# Designing a minibinder for a DUF2787 protein

How can a small protein cover a surface that mixes oily side chains, charged groups and exposed backbone? Burying nonpolar atoms is generally favorable, but polar groups stripped of water need new partners. This site, formed from the helices, strands and loops of a DUF2787 domain-containing protein from Gammaproteobacteria, poses that problem.

Target sequence: MHQNHTIDQAGFILPVSQSFTQLLFNALSAAPDMPPSTRAVTLNFRDPHYSSERGGYHPVEIRLIRHNEGWRFDYVTDFGFVGTVYPELEKILDFSWTQRYVFESRMGDLTQAEGRELYSLWQHNFVCYWQMDAYTTTVSWEI

Starting 65-residue binder: MLTLPHLFPPFPVTNSGLSLAEEFEQEFFEGLKFYLEQGGEVTEEELEEFEDFVERYKKRIEENE

Computed backbone of the complex, before any changes:
């Protein structure tokens, strides 16, 4: 029997899939031992070959907050290079449970319906890329 | 149904003449093209949903320009 792993959304509901939450728990399990007083965790997913010149998989940062014996979502942020003369890594998508908004760099703040739709598409792609071994994962405990 | 485009290569500066809305549209259709080239399949209904998605958000971006 597979266990059902959930992460609390504190009333700001996005269509989080079971495969996405399983991905996060797999990444946490592979990390060094969590300190007892941990208050939050940041997961960074990086394609080591991503650059403005060759492209690749966008960096992703995910932060979870310790909540009772589990976790609550803080944010999921997707970054990409922007600019042709002086490319800079900028936020492309930002799903913020704690700030209760969804942002897309070309659209700005999204309606709830738009945010849910874009989240579903982003999430599907992210899970697929992770399954393809596209990322090097770094887990950072915050005390 | 349809995945967002894979961002394997960024398109180089050669797209610098495009508006943000046109860049968005290009990204999604290039992603669909890549998906199909990898052996992906798309029903007629899925393609219509994809095209509707792209058109809706392209217009959303145009409103901000």
């Amino acid at each position: 029997m597979h266990q059902n792993h959930t992460i609390d959304q504190a009333g700001f509901i996005l269509p989080v899939s079971q495969s996405f939450t399983q991905l996060l728990f797999n990444a946490l399990s592979a990390a060094p031992d969590m300190p007892p007083s941990t208050r939050a965790v940041t997961l960074n997913f990086r394609d080591p070959h991503y650059s403005s010149e060759r492209g690749g998989y966008h960096p992703v940062e995910i932060r979870l907050i310790r909540h009772n014996e589990g976790w609550r979502f803080d944010y999921v942020t997707d970054f990409g290079f922007v600019g042709t003369v002086y490319p800079e890594l900028e936020k492309i998508l930002d799903f913020s449970w704690t700030q209760r908004y969804v942002f897309e760099s070309r659209m700005g703040d999204l309606t709830q319906a738009e945010g849910r739709e874009l989240y579903s598409l982003w999430q599907h792609n992210f899970v697929c890329y992770w399954q393809m071994d596209a990322y090097t994962t770094t887990v950072s405990w915050e005390i | 149904m349809l995945t967002l485009p894979h961002l394997f290569p960024p398109f180089p500066v050669t797209n610098s003449g495009l508006s943000l809305a046109e860049e968005f549209e290009q990204e999604f259709f290039e992603g669909l093209k890549f998906y199909l080239e990898q052996g992906g399949e798309v029903t007629e209904e899925e393609l219509e949903e994809f095209e509707d998605f792209v058109e809706r958000y392209k217009k959303r971006i145009e409103e901000n320009e």

Every effect reported here rests on a computer model's assessment of a predicted interface, so neither structures nor outcomes are measured.

The binder begins with a long loop, which meets target H124, Y129 and T84. Its first helix lies against target R106 and M107, and its second extends from these to target E114, E117, L118 and L121. All substitutions are in the binder, and each variant is built on and compared with the running best, initially the starting design.

## T3N and P9R

What happens when the loop receives T3->N/P9->R?

The calculation favors this variant, which becomes the running best. Binder N3 rests against target H124 as threonine did, adding a backbone hydrogen bond. R9, like the proline, only grazes target G56, though it also brushes Y129. Elsewhere, binder L2 and P5 gain contact with target L121 and C128, respectively, and binder H6 forms a backbone hydrogen bond to target N125. The loop seems better seated, but neither substitution can be credited alone.

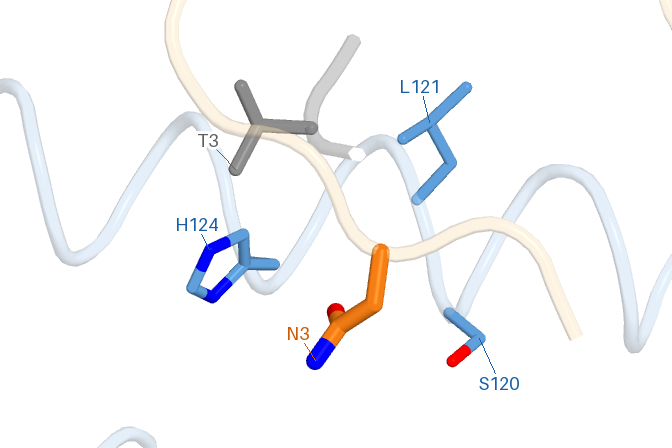
T3->N near target S120, L121 and H124, with the old binder overlaid on the new pose, the old side chain gray, the new orange and the target's residues blue. Each close-up shows one of several predicted models, with close polar atoms joined by dashes; the text counts only contacts that most of the models share.

## L2S and E23K

How does L2->S/E23->K, in the loop and first helix, fare?

It is strongly disfavored, and the model cannot place the binder reliably. Binder L2 had covered target L121, while E23 only skimmed target R106. Serine gives up nonpolar surface and lysine brings a like charge near arginine, so either could be responsible.

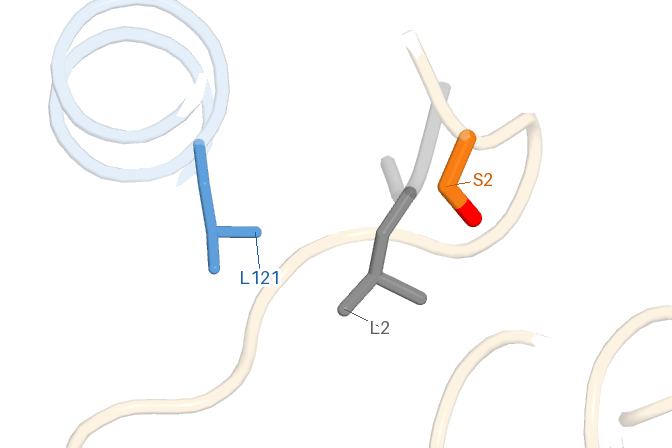
L2->S beside target L121, with the variant overlaid on the earlier pose.

## P10S and Y57F

What follows from P10->S/Y57->F, in the loop and second helix?

The pair is favored and carried forward. Binder S10 keeps proline's backbone-to-backbone hydrogen bond with target G56, trades packing against target G56 and Y57 for G55, and adds a hydrogen bond to target H58. Binder F57 loses tyrosine's hydrogen bond to target E117 but still nestles among M107, E114, E117 and L118, suggesting that the hydroxyl is dispensable. Binder H6 and L7 also gain backbone bonds to target Y129, while binder F8 loses its own and reaches target L118.

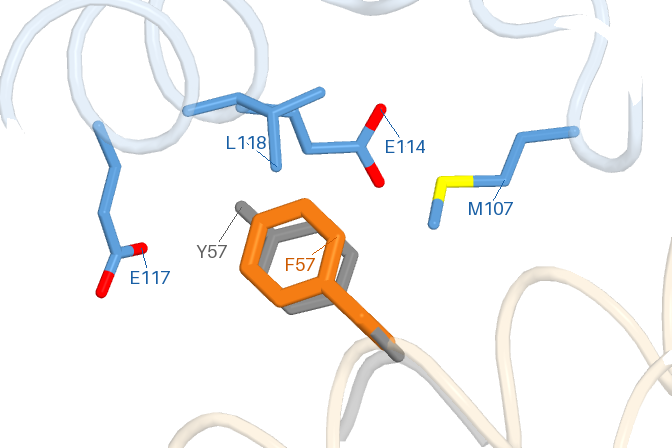
Binder Y57->F among target M107, E114, E117 and L118.

## N3I and R9F

What is the effect of making the loop more hydrophobic with N3->I/R9->F?

The calculation strongly disfavors it. In the running best, binder R9 now lies against target G56, Y57 and Y129 and hydrogen-bonds to that Y57. Phenylalanine loses the bond and the Y129 contact, while binder I3 scarcely reaches target H124. Lost polar interactions at both positions plausibly contribute.

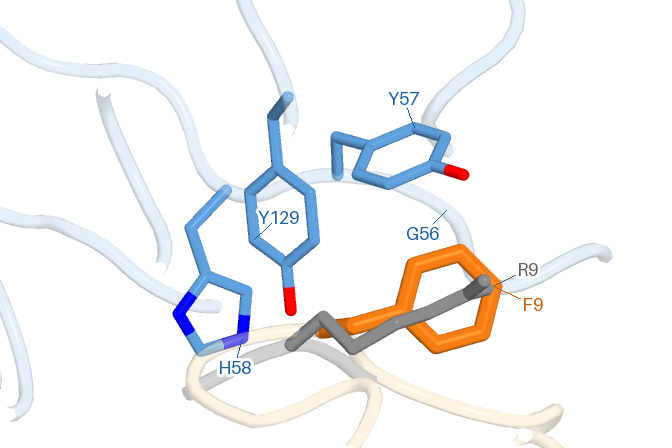
R9->F near target G56, Y57, H58 and Y129.

## L20F and F24M

How does the first helix respond to L20->F/F24->M?

This variant is heavily disfavored, with no dependable predicted arrangement. Binder L20 and F24 had both leaned on target R106, and F24 also on M107. Both replacements are hydrophobic, so shape may matter here as well as oiliness.

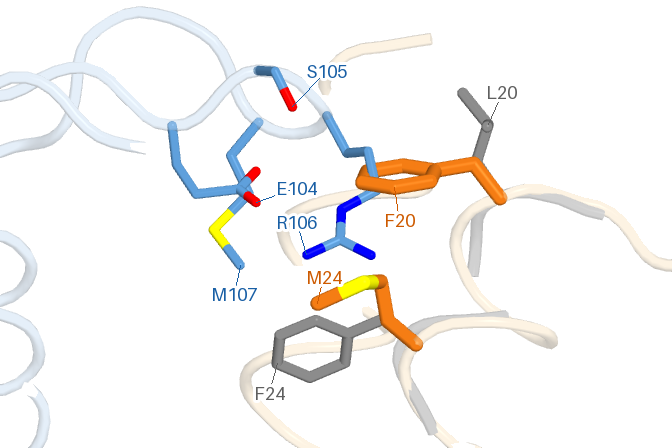
L20->F/F24->M near target E104, S105, R106 and M107, overlaid on the earlier pose.

## F8E and P12K

What do the loop charges introduced by F8->E/P12->K do?

They are strongly disfavored, and the binder shifts position. Its F8 had sat among target L93, L118, L121, W122 and N125. Glutamate instead lies by target H58, its backbone bonded to that of G56, while binder residue 12 moves from target R54 to E53. Removing a ring from a largely nonpolar pocket is the likeliest cost, though it is not isolated.

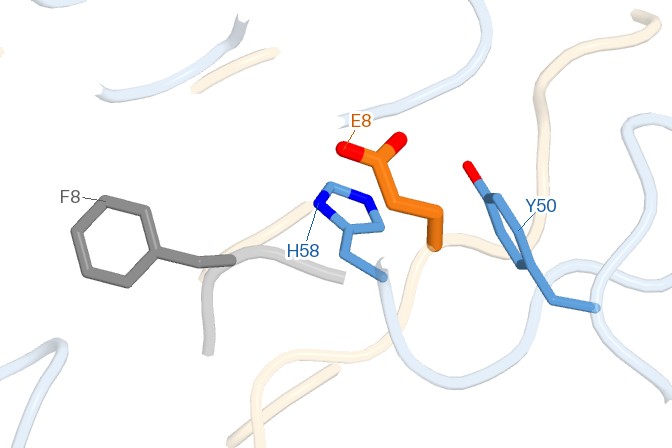
F8->E near target Y50 and H58, with the old binder overlaid on the new pose.

## L2I and R9P

Where does L2->I/R9->P, which restores an original proline, leave the design?

It is disfavored by a wide margin. Binder I2 makes only glancing contact with target L121, and P9 retains just the packing against target Y57. Binder L7 also loses its backbone bonds to target N125 and Y129, suggesting that the disturbance spreads along the loop.

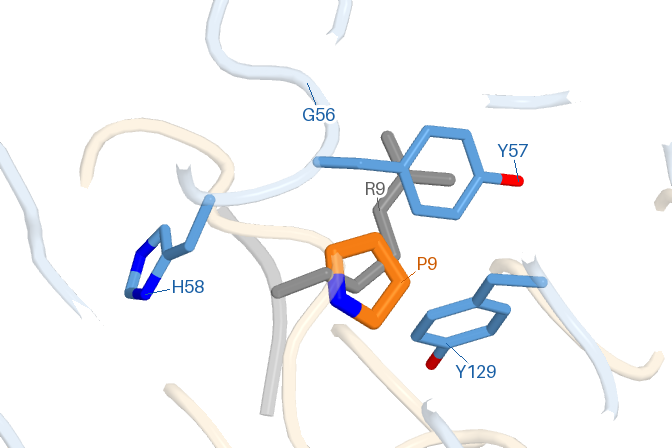
R9->P beside target G56, Y57, H58 and Y129.

## N3S and P12Y

How is the loop variant N3->S/P12->Y judged?

The calculation disfavors it sharply. Binder S3 preserves asparagine's contacts with target H124, but Y12 meets target G83 where proline met R54. Binder R9 loses its bond to target Y57 and its contact with Y129, and binder S10 leaves target G55. Proline's rigidity may help organize this stretch.

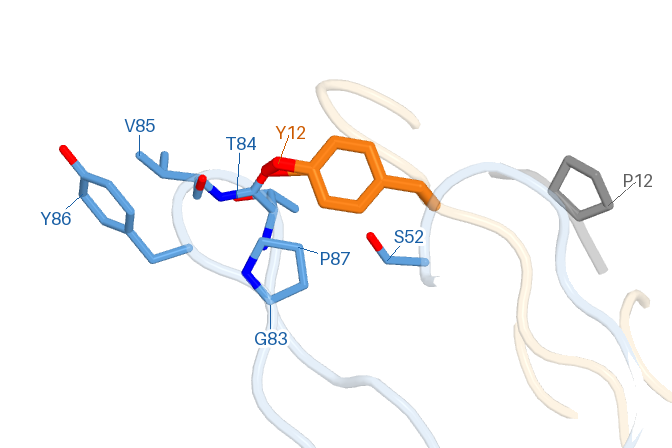
P12->Y near target G83, T84, V85 and Y86, with the old binder overlaid on the new pose.

## N3L and R9V

What comes of the aliphatic pair N3->L/R9->V?

It is strongly disfavored. Binder L3 maintains both the packing and the backbone bond with target H124. V9 stays against target G56 and Y57 but lacks arginine's hydrogen bond and its reach to Y129. This points toward position 9, although binder L2 and F57 also lose contact with target L121 and L118, respectively.

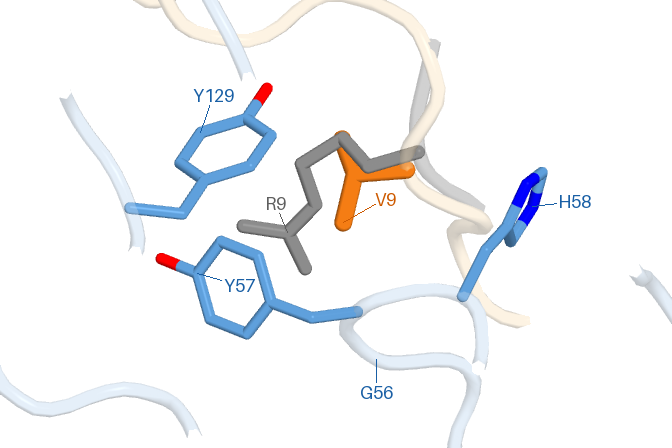
R9->V near target G56, Y57, H58 and Y129.

## H6F and E55K

How does H6->F/E55->K, in the loop and second helix, compare?

Favored by the calculation, it becomes the running best. Binder F6 keeps histidine's backbone bonds to target N125 and Y129 and its contact with M132. Binder residue 55 has no consistent target partner before or after. Phenylalanine may suit the nonpolar methionine better, but the unchanged contacts do not explain the gain.

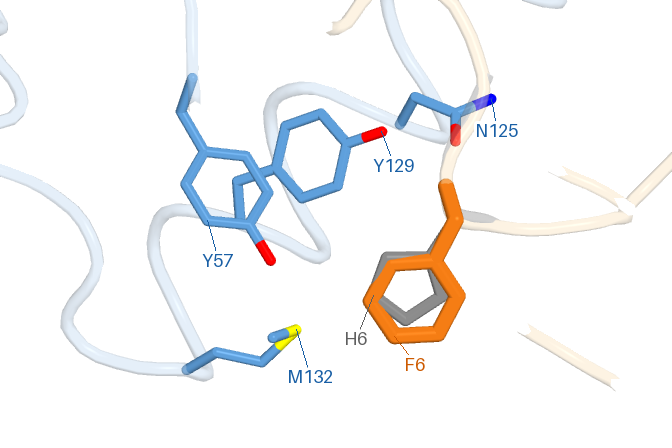
H6->F near target Y57, N125, Y129 and M132.

## R9F and L20D

What results from R9->F/L20->D, in the loop and first helix?

The variant is disfavored. Binder F9 again gives up the hydrogen bond to target Y57 and the contact with Y129. Binder D20 lies against target R106 as leucine did, with no salt bridge despite the opposite charges. The recurring losses suggest that arginine's length and hydrogen-bond donors are useful at position 9.

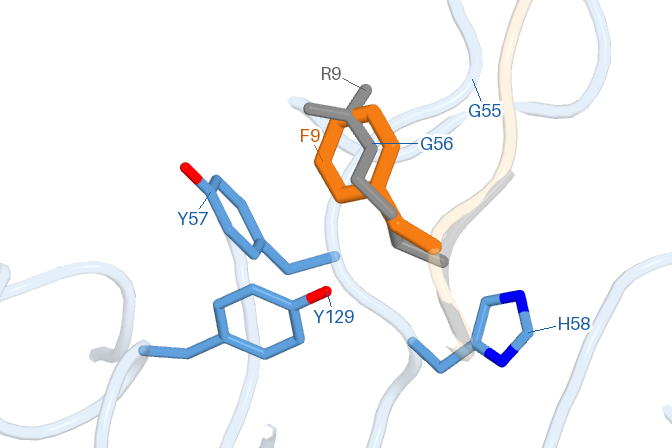
R9->F beside target G55, G56, Y57, H58 and Y129.

## N3Y and F53R

What does N3->Y/F53->R do in the loop and second helix?

It is heavily disfavored, leaving the binder's placement uncertain. Binder F53 had covered target E117, L118 and L121. Arginine could in principle pair with the glutamate, but probably suits the leucines poorly. A bulky tyrosine might also upset the contact with target H124.

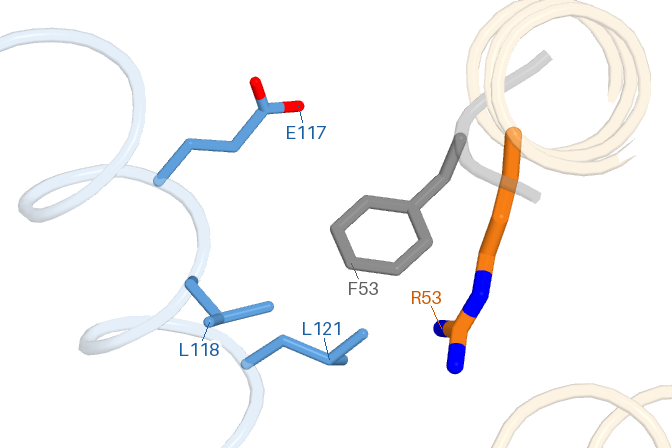
F53->R near target E117, L118 and L121, overlaid on the earlier pose.

## F28L and R60G

How do the helices fare with the smaller residues of F28->L/R60->G?

The calculation disfavors the change. Binder R60 had formed a salt bridge with target E114, lain against M107 and hydrogen-bonded to the backbone of M107 and D109. Glycine leaves only a faint contact with target M107 and may loosen the helix. Binder residue 28 loses a marginal contact with target L121, making position 60 the likelier cause.

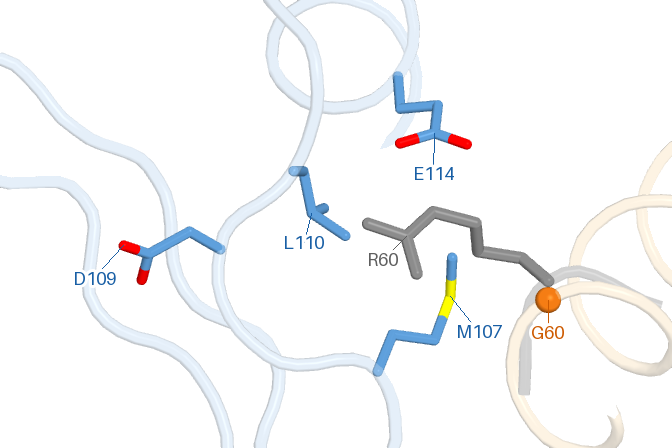
R60->G near target M107, D109, L110 and E114.

## E23Q and R60Y

What happens to the helices with E23->Q/R60->Y?

This pair is disfavored. Binder Q23 skims target R106 just as glutamate did. Binder Y60 contacts target M107 and L110 and keeps the bond to D109's backbone, but loses the M107 backbone bond and the E114 salt bridge. A neutral ring apparently replaces only part of what arginine supplies.

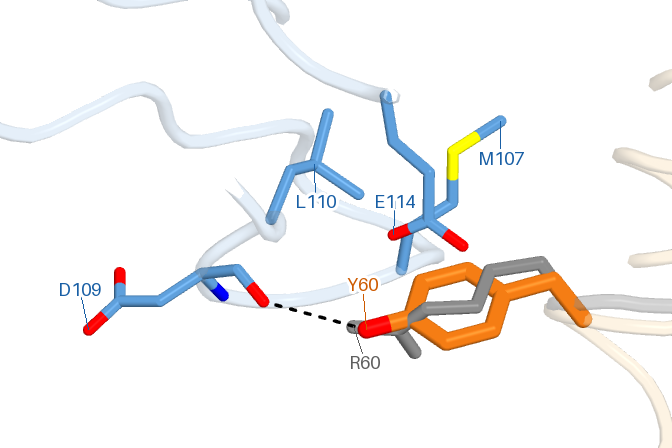
R60->Y beside target M107, D109, L110 and E114.

## N3I and S10Y

How does the loop take N3->I/S10->Y?

The result is strongly disfavored. Binder Y10 holds none of serine's contacts with target G55, G56 and H58, while binder I3 leaves target H124 and merely brushes L121 and N125. Between them, binder L7 and F8 also lose contacts. Tyrosine may be too large for a place that accepts serine or proline, but both substitutions could contribute.

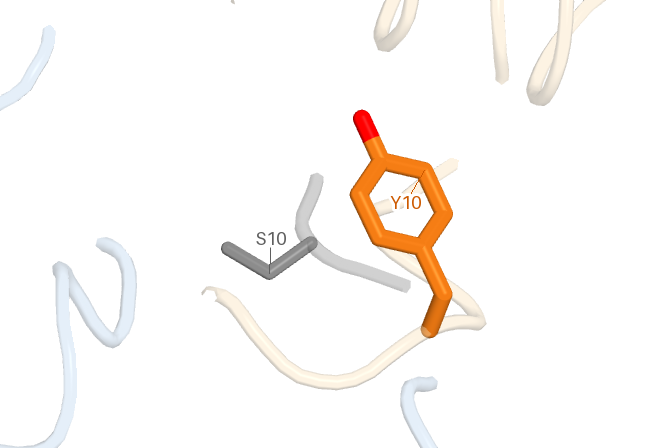
S10->Y, with the old binder overlaid on the new pose and no target residue near enough to draw.

## L7D and I61V

What is the verdict on L7->D/I61->V, in the loop and second helix?

The calculation disfavors it by a large margin. Binder L7 had rested on target L121 and N125. Aspartate adds a hydrogen bond to target Y129 but loses that packing and the backbone bond to N125, and binder L4, F6 and F8 lose contacts too. Binder V61 still meets target R106 and M107, so the loop substitution seems the more damaging.

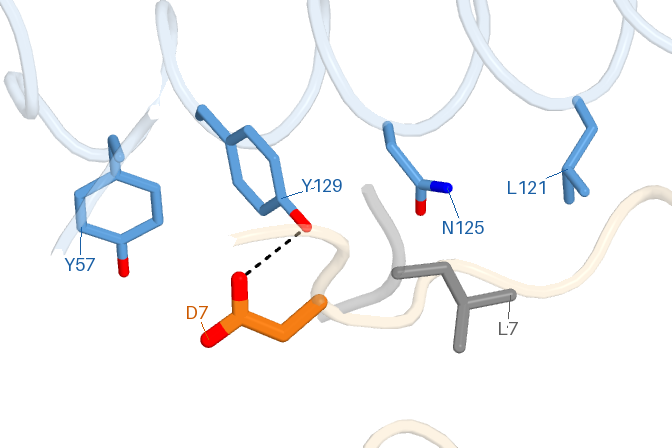
L7->D among target Y57, L121, N125 and Y129.

## F11L and F24N

What follows from F11->L/F24->N, in the loop and first helix?

The variant is strongly disfavored, and no trustworthy complex emerges. Binder F11 had only grazed target R54 and G55, whereas F24 lay against target R106 and M107. Together with the earlier methionine variant, this suggests a preference for a ring at position 24, though neither replacement is tested alone.

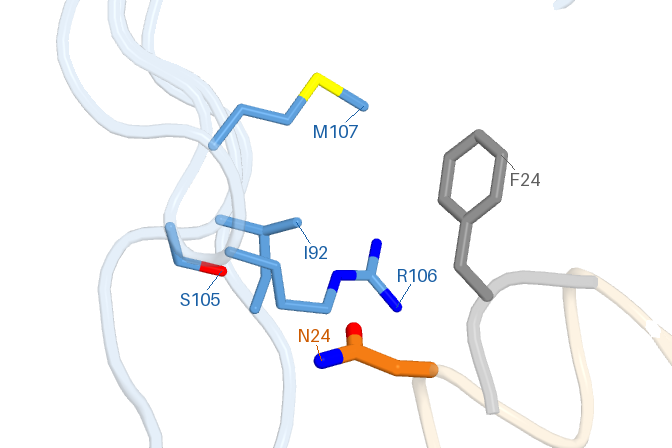
F24->N near target I92, S105, R106 and M107, overlaid on the earlier pose.

## L20D and I61Y

How does L20->D/I61->Y, with a substitution in each helix, turn out?

It is sharply disfavored. Both positions still touch target R106, and Y61 retains target M107. Binder F57 loses target E117, and binder N64 switches its hydrogen bond from the backbone of target R106 to that of M107. Tyrosine may crowd the site, but these modest changes do not explain so large a drop.

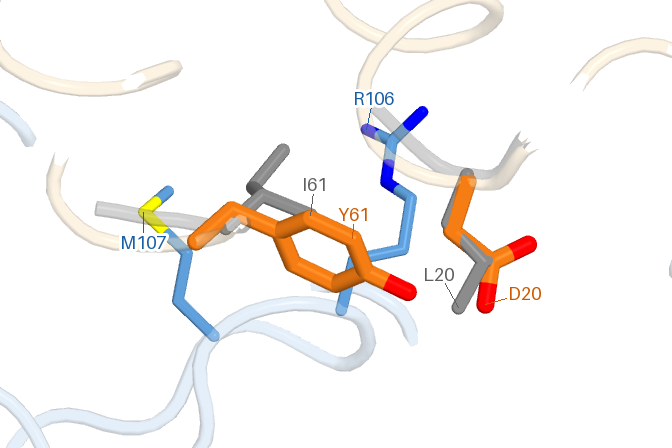
L20->D/I61->Y beside target R106 and M107.

## What this target wants from a binder

The overall best design carries T3->N/H6->F/P9->R/P10->S/E55->K/Y57->F. The calculation strongly favors it over the start and predicts its interface with confidence.

Final sequence: MLNLPFLFRSFPVTNSGLSLAEEFEQEFFEGLKFYLEQGGEVTEEELEEFEDFVKRFKKRIEENE

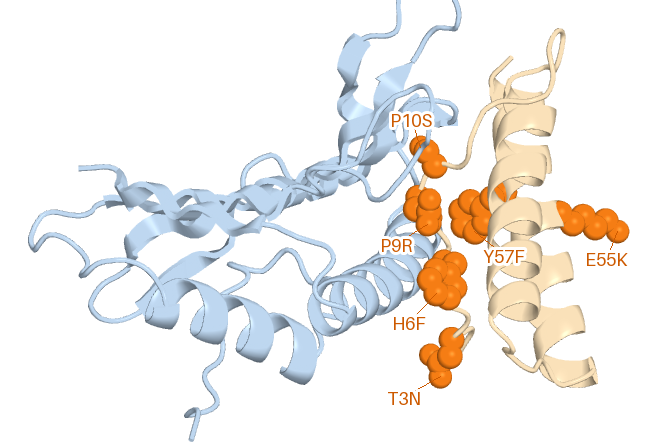
The whole final complex, with the target pale blue, the binder pale orange and the side chains that differ from the start as orange spheres.

The predictions favor a binder loop that combines hydrophobic packing with backbone hydrogen bonds to target H124, N125 and Y129. Binder L2 and L7 cover target L121, binder F6 meets target M132, and binder F8 fills the pocket around target W122. The preferred polar residues are asparagine at 3, arginine at 9 for target Y57, and a small serine at 10 for target H58, with proline retained at 12.

On the helices, the predictions favor nonpolar binder L20, F24 and I61 around target R106 and M107, and aromatic binder F53 and F57 over target L118. Salt bridges border this packing, joining binder E27, R56 and R60 to target R106, E117 and E114, respectively.

Because substitutions come in pairs, rules for single positions remain inferences. With that caution, the predictions argue against charges at binder positions 7, 8 and 53, bulky rings at 10, 12 and 61, and giving up the phenylalanine at 24 or the arginines at 9 and 60.